# Substitutions in a nanobody against a DUF547 protein

The target was a DUF547 domain-containing protein from Flavobacteriaceae.

Target sequence: MQRITAVLVFIFFVSATPHPISYGKLPDERLEQQVPLDHSAWDLLLKKHVDAAGNVAYKQFAADSLALAQYLSFLTKNAPLESWTKQEKLAYYINLYNAATVKLILDHYPLKSIKDLKSPWGHKIVPLGKDTISLGHLEHRILRKMDDPRIHFAINCASYSCPKLLNEAFISSTIDTQLDKAARGFINDPSRNQLSGPEVSLSQIFKWYKKDFTKNGSLTAYINRYSTKVLSSDTKISYLKYNWALNEKQ

Starting nanobody, numbered sequentially: EVQLVESGGGLVQPGRSLTLSCAASGFTIRYKLMGWYRQAPGKQRELVAAISGIGTYYADSVKGRFTISRDNAKNSIYLQMNSLRPEDTALYYCARILFFGIDSDFNYWGQGTQVTVSS

All structures and binding outcomes were computed predictions, not measurements.

## Candidate 1: G53W and I54V

In CDR2, G53 and I54 both made backbone hydrogen bonds to target A63, against which I54 also packed. Substituting tryptophan and valine was predicted to make binding far weaker than in the starting design. No reliable pose emerged; the turn may have lacked room for tryptophan.

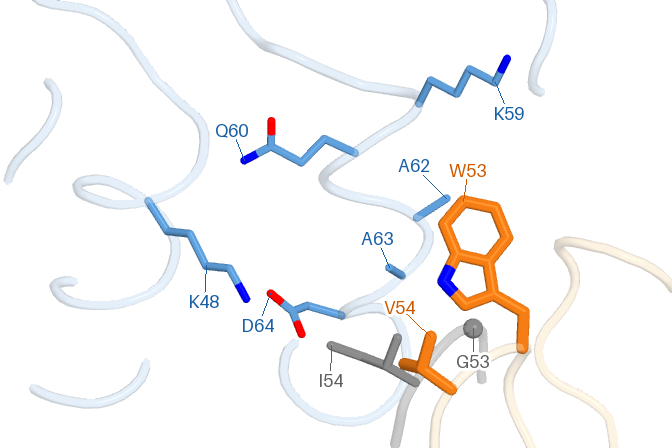
G53W and I54V near target A62, A63 and D64, with old side chains gray, new ones orange and target residues blue. In every panel, a dashed line is a polar contact in that particular model; the discussion ignores those that don't recur across predictions.

## Candidate 2: Y31I and F99Y

Y31 in CDR1 rested against target K59 and A62, and F99 in CDR3 against target I125, P127 and T132. The calculation strongly disfavored this pair relative to the start. Without a dependable pose, a lost ring at 31 and an added hydroxyl at 99 remained equally plausible causes.

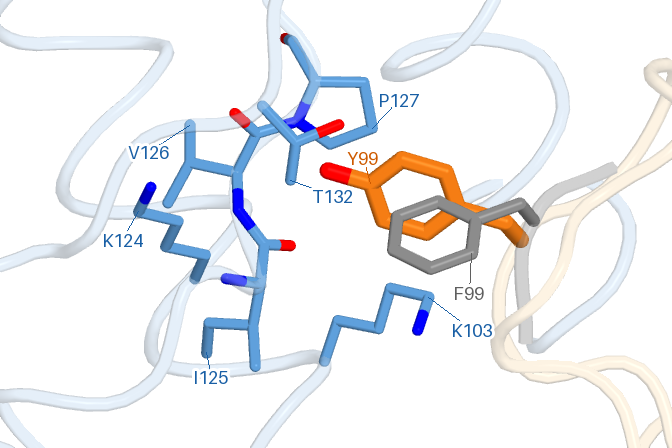
F99Y overlaid on the earlier pose, near target I125, P127 and T132.

## Candidate 3: S52D and F100S

Binder S52 hydrogen-bonded to the backbone of target A63 and touched S65 and L66, while binder F100 lay against target L66, A69 and Q70. This candidate was expected to be a much weaker binder, leaving the start as the incumbent. It could not be placed reliably. Aspartate lacks serine's hydrogen-bond donor and serine lacks phenylalanine's nonpolar surface, so either substitution could have hurt.

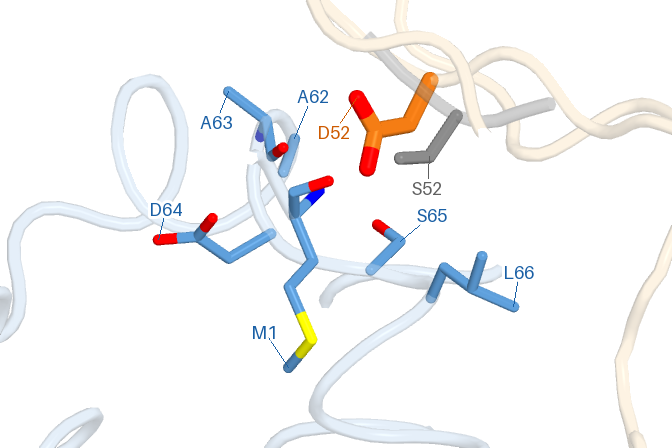
S52D near target A63, D64, S65 and L66.

## Candidate 4: F100L and D103F

In CDR3, F100 covered target L66, A69 and Q70, whereas D103 had no steady partner. The candidate was predicted to bind far more tightly and became the incumbent.

Binder L100 kept the same partners, and F103 reached target T76, P127, K130, D131 and T132. The pose shifted: binder K32 gained target D107 and binder L33 gained target S65, while CDR2 lost the S52 contact with target L66 and the G53 and I54 backbone bonds to target A63. The new aromatic contact probably drove the gain, although neither substitution was tested alone.

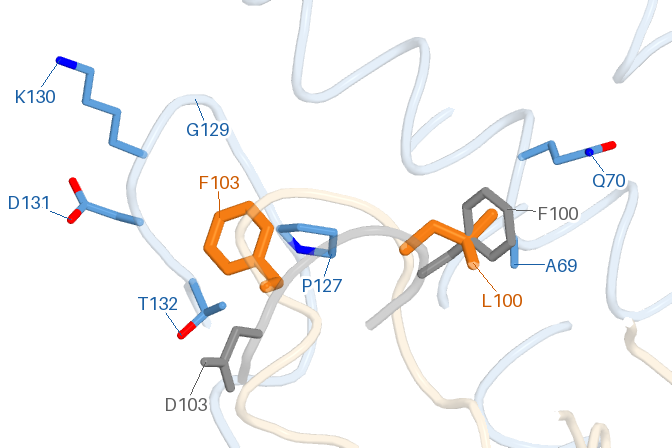
F100L and D103F with target A69, Q70, P127, K130 and T132.

## Candidate 5: R96K and F99E

Binder R96 hydrogen-bonded to the backbone of target D107, and binder F99 now touched target K103 and P127. Compared with the incumbent, the pair was heavily disfavored by the calculation. No trustworthy pose resulted. Glutamate may have been costly beside a largely nonpolar patch, and lysine may not have reproduced arginine's bond.

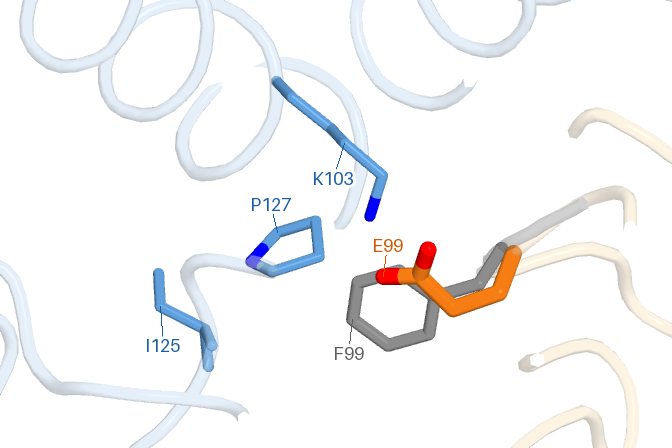
F99E overlaid on the earlier pose, near target K103, I125 and P127.

## Candidate 6: Y31F and L33P

In CDR1, Y31 contacted target K59, A62 and Y109, and L33 contacted target S65 and L66. Far weaker binding was predicted. The pose was uncertain, but proline, which lacks a backbone NH, could have distorted the strand leaving the loop.

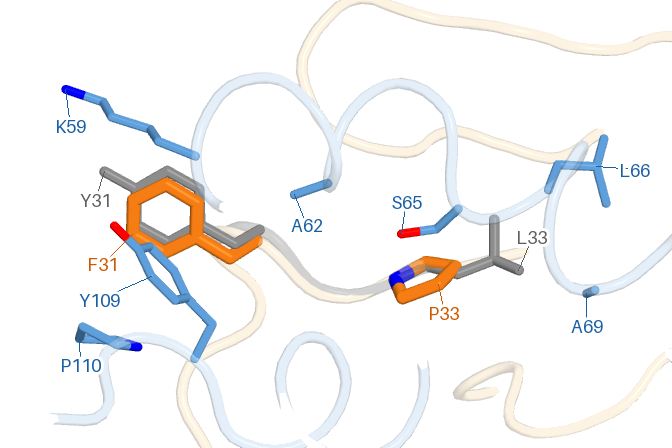
Y31F and L33P overlaid on the earlier pose, near target K59, S65, L66 and Y109.

## Candidate 7: Y57F and L98V

Binder Y57 leaned on target L66. Binder L98 touched target D107 and hydrogen-bonded through its backbone to target K103. The candidate was expected to be a far weaker binder than the incumbent. No convincing pose was available to explain this, though a β-branched valine might have altered the CDR3 backbone.

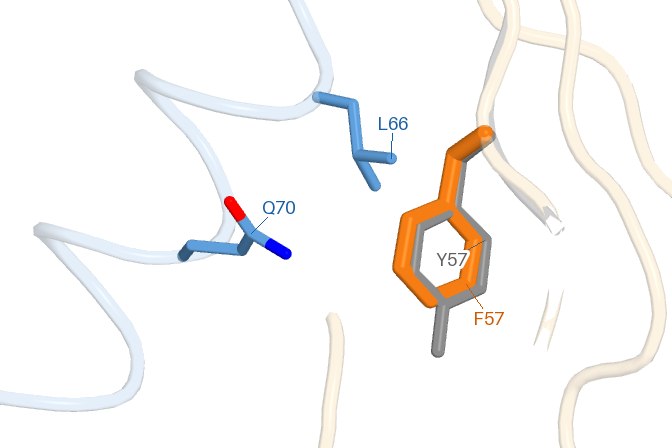
Y57F overlaid on the earlier pose, near target L66 and Q70.

## Candidate 8: F106K

F106 in CDR3 only grazed target T132. Lysine was favored by the calculation and was carried forward with F100L and D103F. It packed against T132, perhaps because a flexible chain fitted this edge of the site better than a rigid ring.

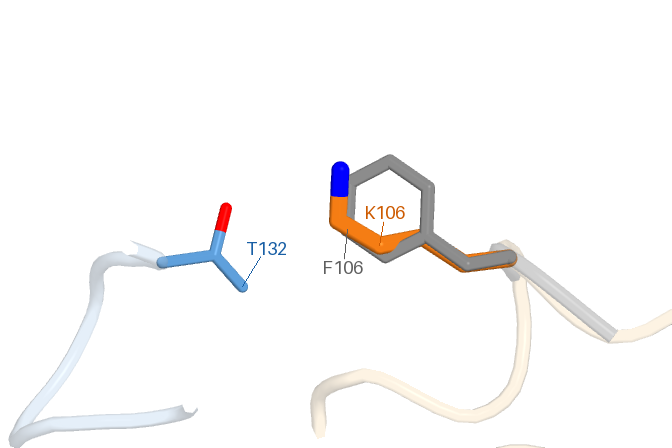
F106K beside target T132.

## Candidate 9: T56L and Y57D

In CDR2, T56 made no consistent contact and Y57 lay against target L66. Predicted to bind more tightly, this candidate became the incumbent. Binder L56 still had no regular partner and D57 still met target L66, so the contacts did not explain the gain.

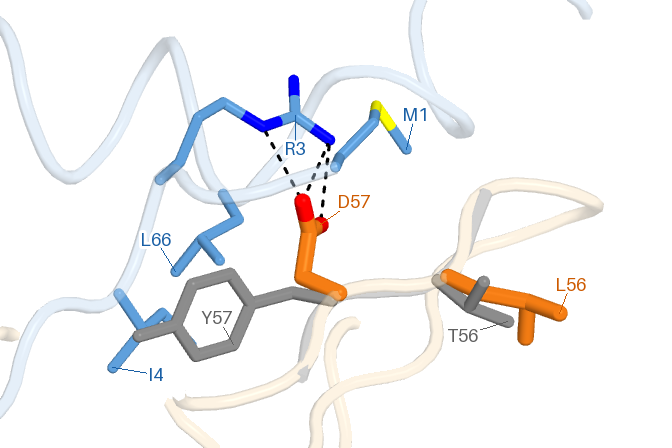
T56L and Y57D near target M1, R3, I4 and L66, with the old binder overlaid on the new pose.

## Candidate 10: I102Q and F103G

Binder I102 brushed target G129 and K130, while binder F103 covered target T76, P127 and K130 through T132. The calculation strongly disfavored the pair.

Binder Q102 touched target T76 and K130 and hydrogen-bonded to the backbones of G129 and D131, but binder G103 held no contact. In the shifted pose, CDR2 regained its starting backbone bonds, while CDR1 lost packing against target D107, H108 and Y109. The new bonds apparently could not replace the ring, and glycine may also have loosened the loop.

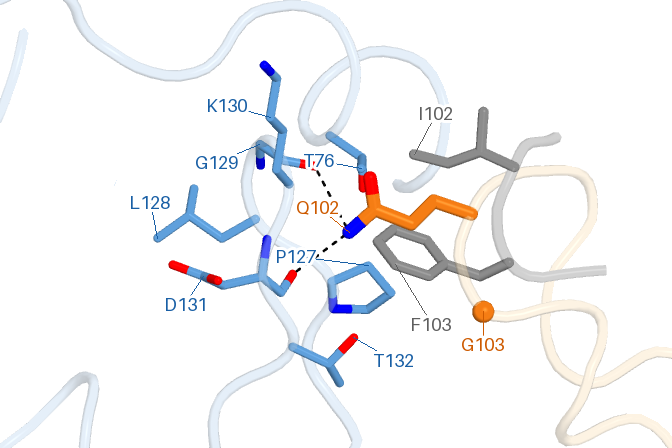
I102Q and F103G with target T76, P127, G129, K130 and D131.

## Candidate 11: G55D

G55 in CDR2 made only glancing contact with target A63. With aspartate there, the nanobody was predicted to bind more weakly than the incumbent. The new carboxylate sat near target D64, suggesting repulsion. As the pose moved, binder S52 traded its bond to the backbone of target A62 for one to L66, and binder L100 lost target L66.

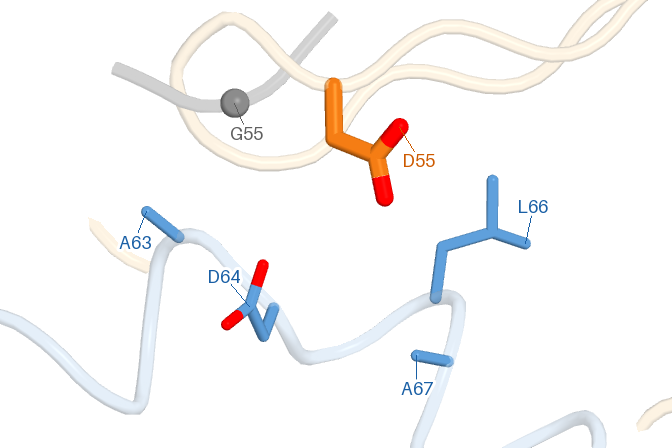
G55D near target A63, D64 and L66.

## Candidate 12: D57Y and F103N

Binder D57 touched target L66, and binder F103 occupied the patch spanning target T76, P127 and T132. This candidate was expected to be a weaker binder and was not kept.

In a shifted pose, the restored tyrosine contacted target L66 and G24 and hydrogen-bonded to the G24 backbone, while binder N103 merely skimmed its patch. Reduced packing at 103 was a likely cause, but partly reversing candidate 9 could also have contributed.

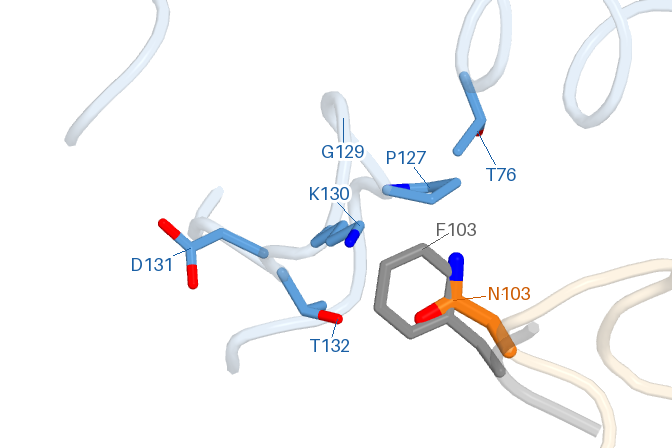
F103N near target T76, P127, G129 and T132.

## Candidate 13: Y31F

In the incumbent, Y31 packed against target K59 and Y109. Predicted binding was essentially unchanged, and the incumbent stayed. Binder F31 kept both partners and added target A62, while binder R30 came near the like-charged target K59. The hydroxyl thus seemed dispensable, which pointed to L33P as the likelier problem in candidate 6, albeit on an earlier background.

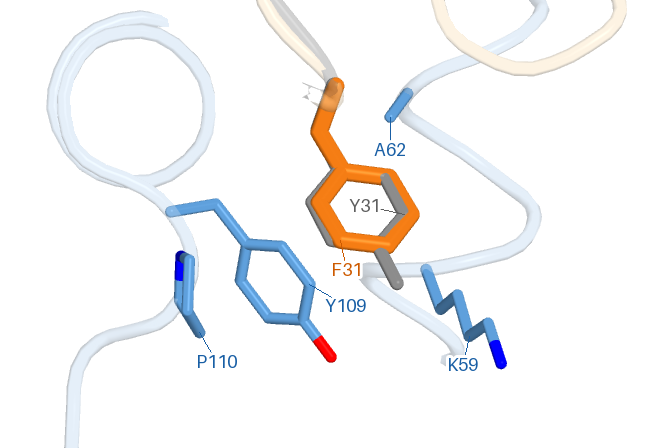
Y31F with target K59, A62 and Y109.

## Candidate 14: R96Y and F99A

Binder R96 bonded to the backbone of target D107, and binder F99 sat on target I125 and P127. The pair was predicted to bind far more weakly.

Tyrosine preserved the bond to D107, whereas alanine had no stable contact. The pose also moved, breaking the contacts of binder K32, S52 and L100 with target H108, A62 and L66, respectively. Loss of the ring at 99 was the simplest explanation, though it was not isolated.

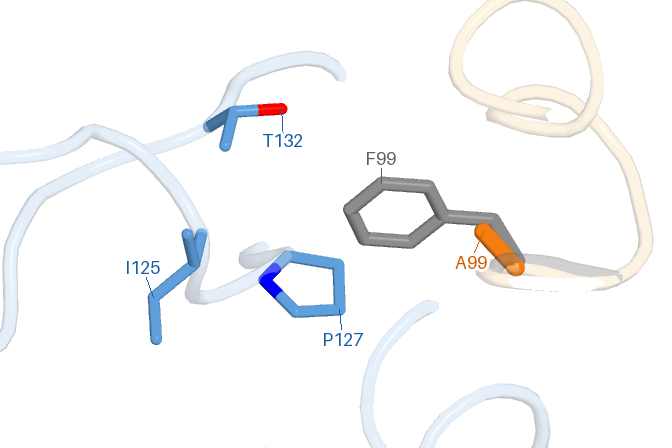
F99A near target I125, P127 and T132.

## Candidate 15: Y31E and F103S

Binder Y31 rested on target K59 and Y109, and binder F103 on the patch around target P127. Replacing both was strongly disfavored by the calculation. No credible pose remained, possibly because aromatic packing was removed from two loops at once.

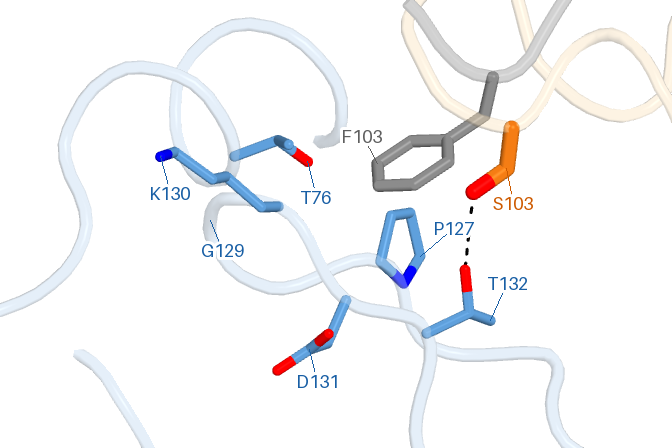
F103S near target T76, P127, K130 and T132.

## The final design

Candidate 9 was the best overall, carrying T56L, Y57D, F100L, D103F and F106K. It was expected to be a far stronger binder than the start, and its interface was modelled with confidence.

Final sequence: EVQLVESGGGLVQPGRSLTLSCAASGFTIRYKLMGWYRQAPGKQRELVAAISGIGLDYADSVKGRFTISRDNAKNSIYLQMNSLRPEDTALYYCARILFLGIFSDKNYWGQGTQVTVSS

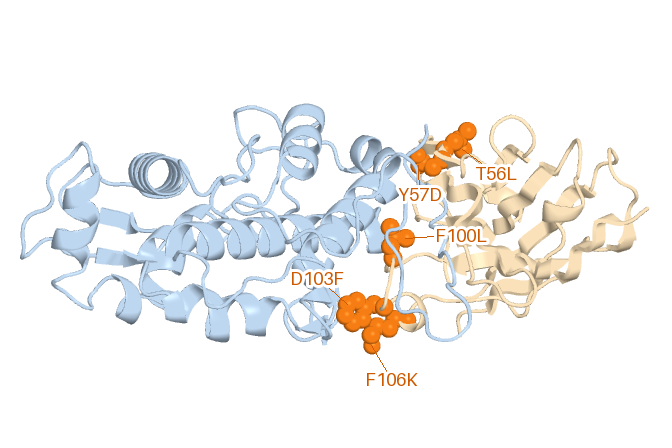
The final complex, with the target pale blue, the binder pale orange and side chains that differ from the start as orange spheres.

## What the target wanted from a binder

The predictions favored nonpolar packing from CDR3: phenylalanine at 103 against target T76, P127 and K130 through T132, phenylalanine at 99 on target I125 and P127, and leucine at 100 on target L66, A69 and Q70. These preferences rested on paired substitutions. Single substitutions supported lysine over phenylalanine at binder 106, and either tyrosine or phenylalanine at binder 31.

The favored pose also had hydrogen bonds from binder K32 to the backbone of target Y109, from binder S52 to those of target A62 and A63, and from binder R96 to that of target D107. The backbone of binder L98 bonded to target K103, and binder L33 packed against target S65 and L66. Binder L56 and D57 were favored together, for unclear reasons.

The calculations argued against an acid at binder 55, next to target D64. Less directly, they disfavored small or polar residues at binder 99, 100 and 103, proline at 33 and bulk at 53. Extra hydrogen bonds did not rescue predicted binding in candidates that gave up F103.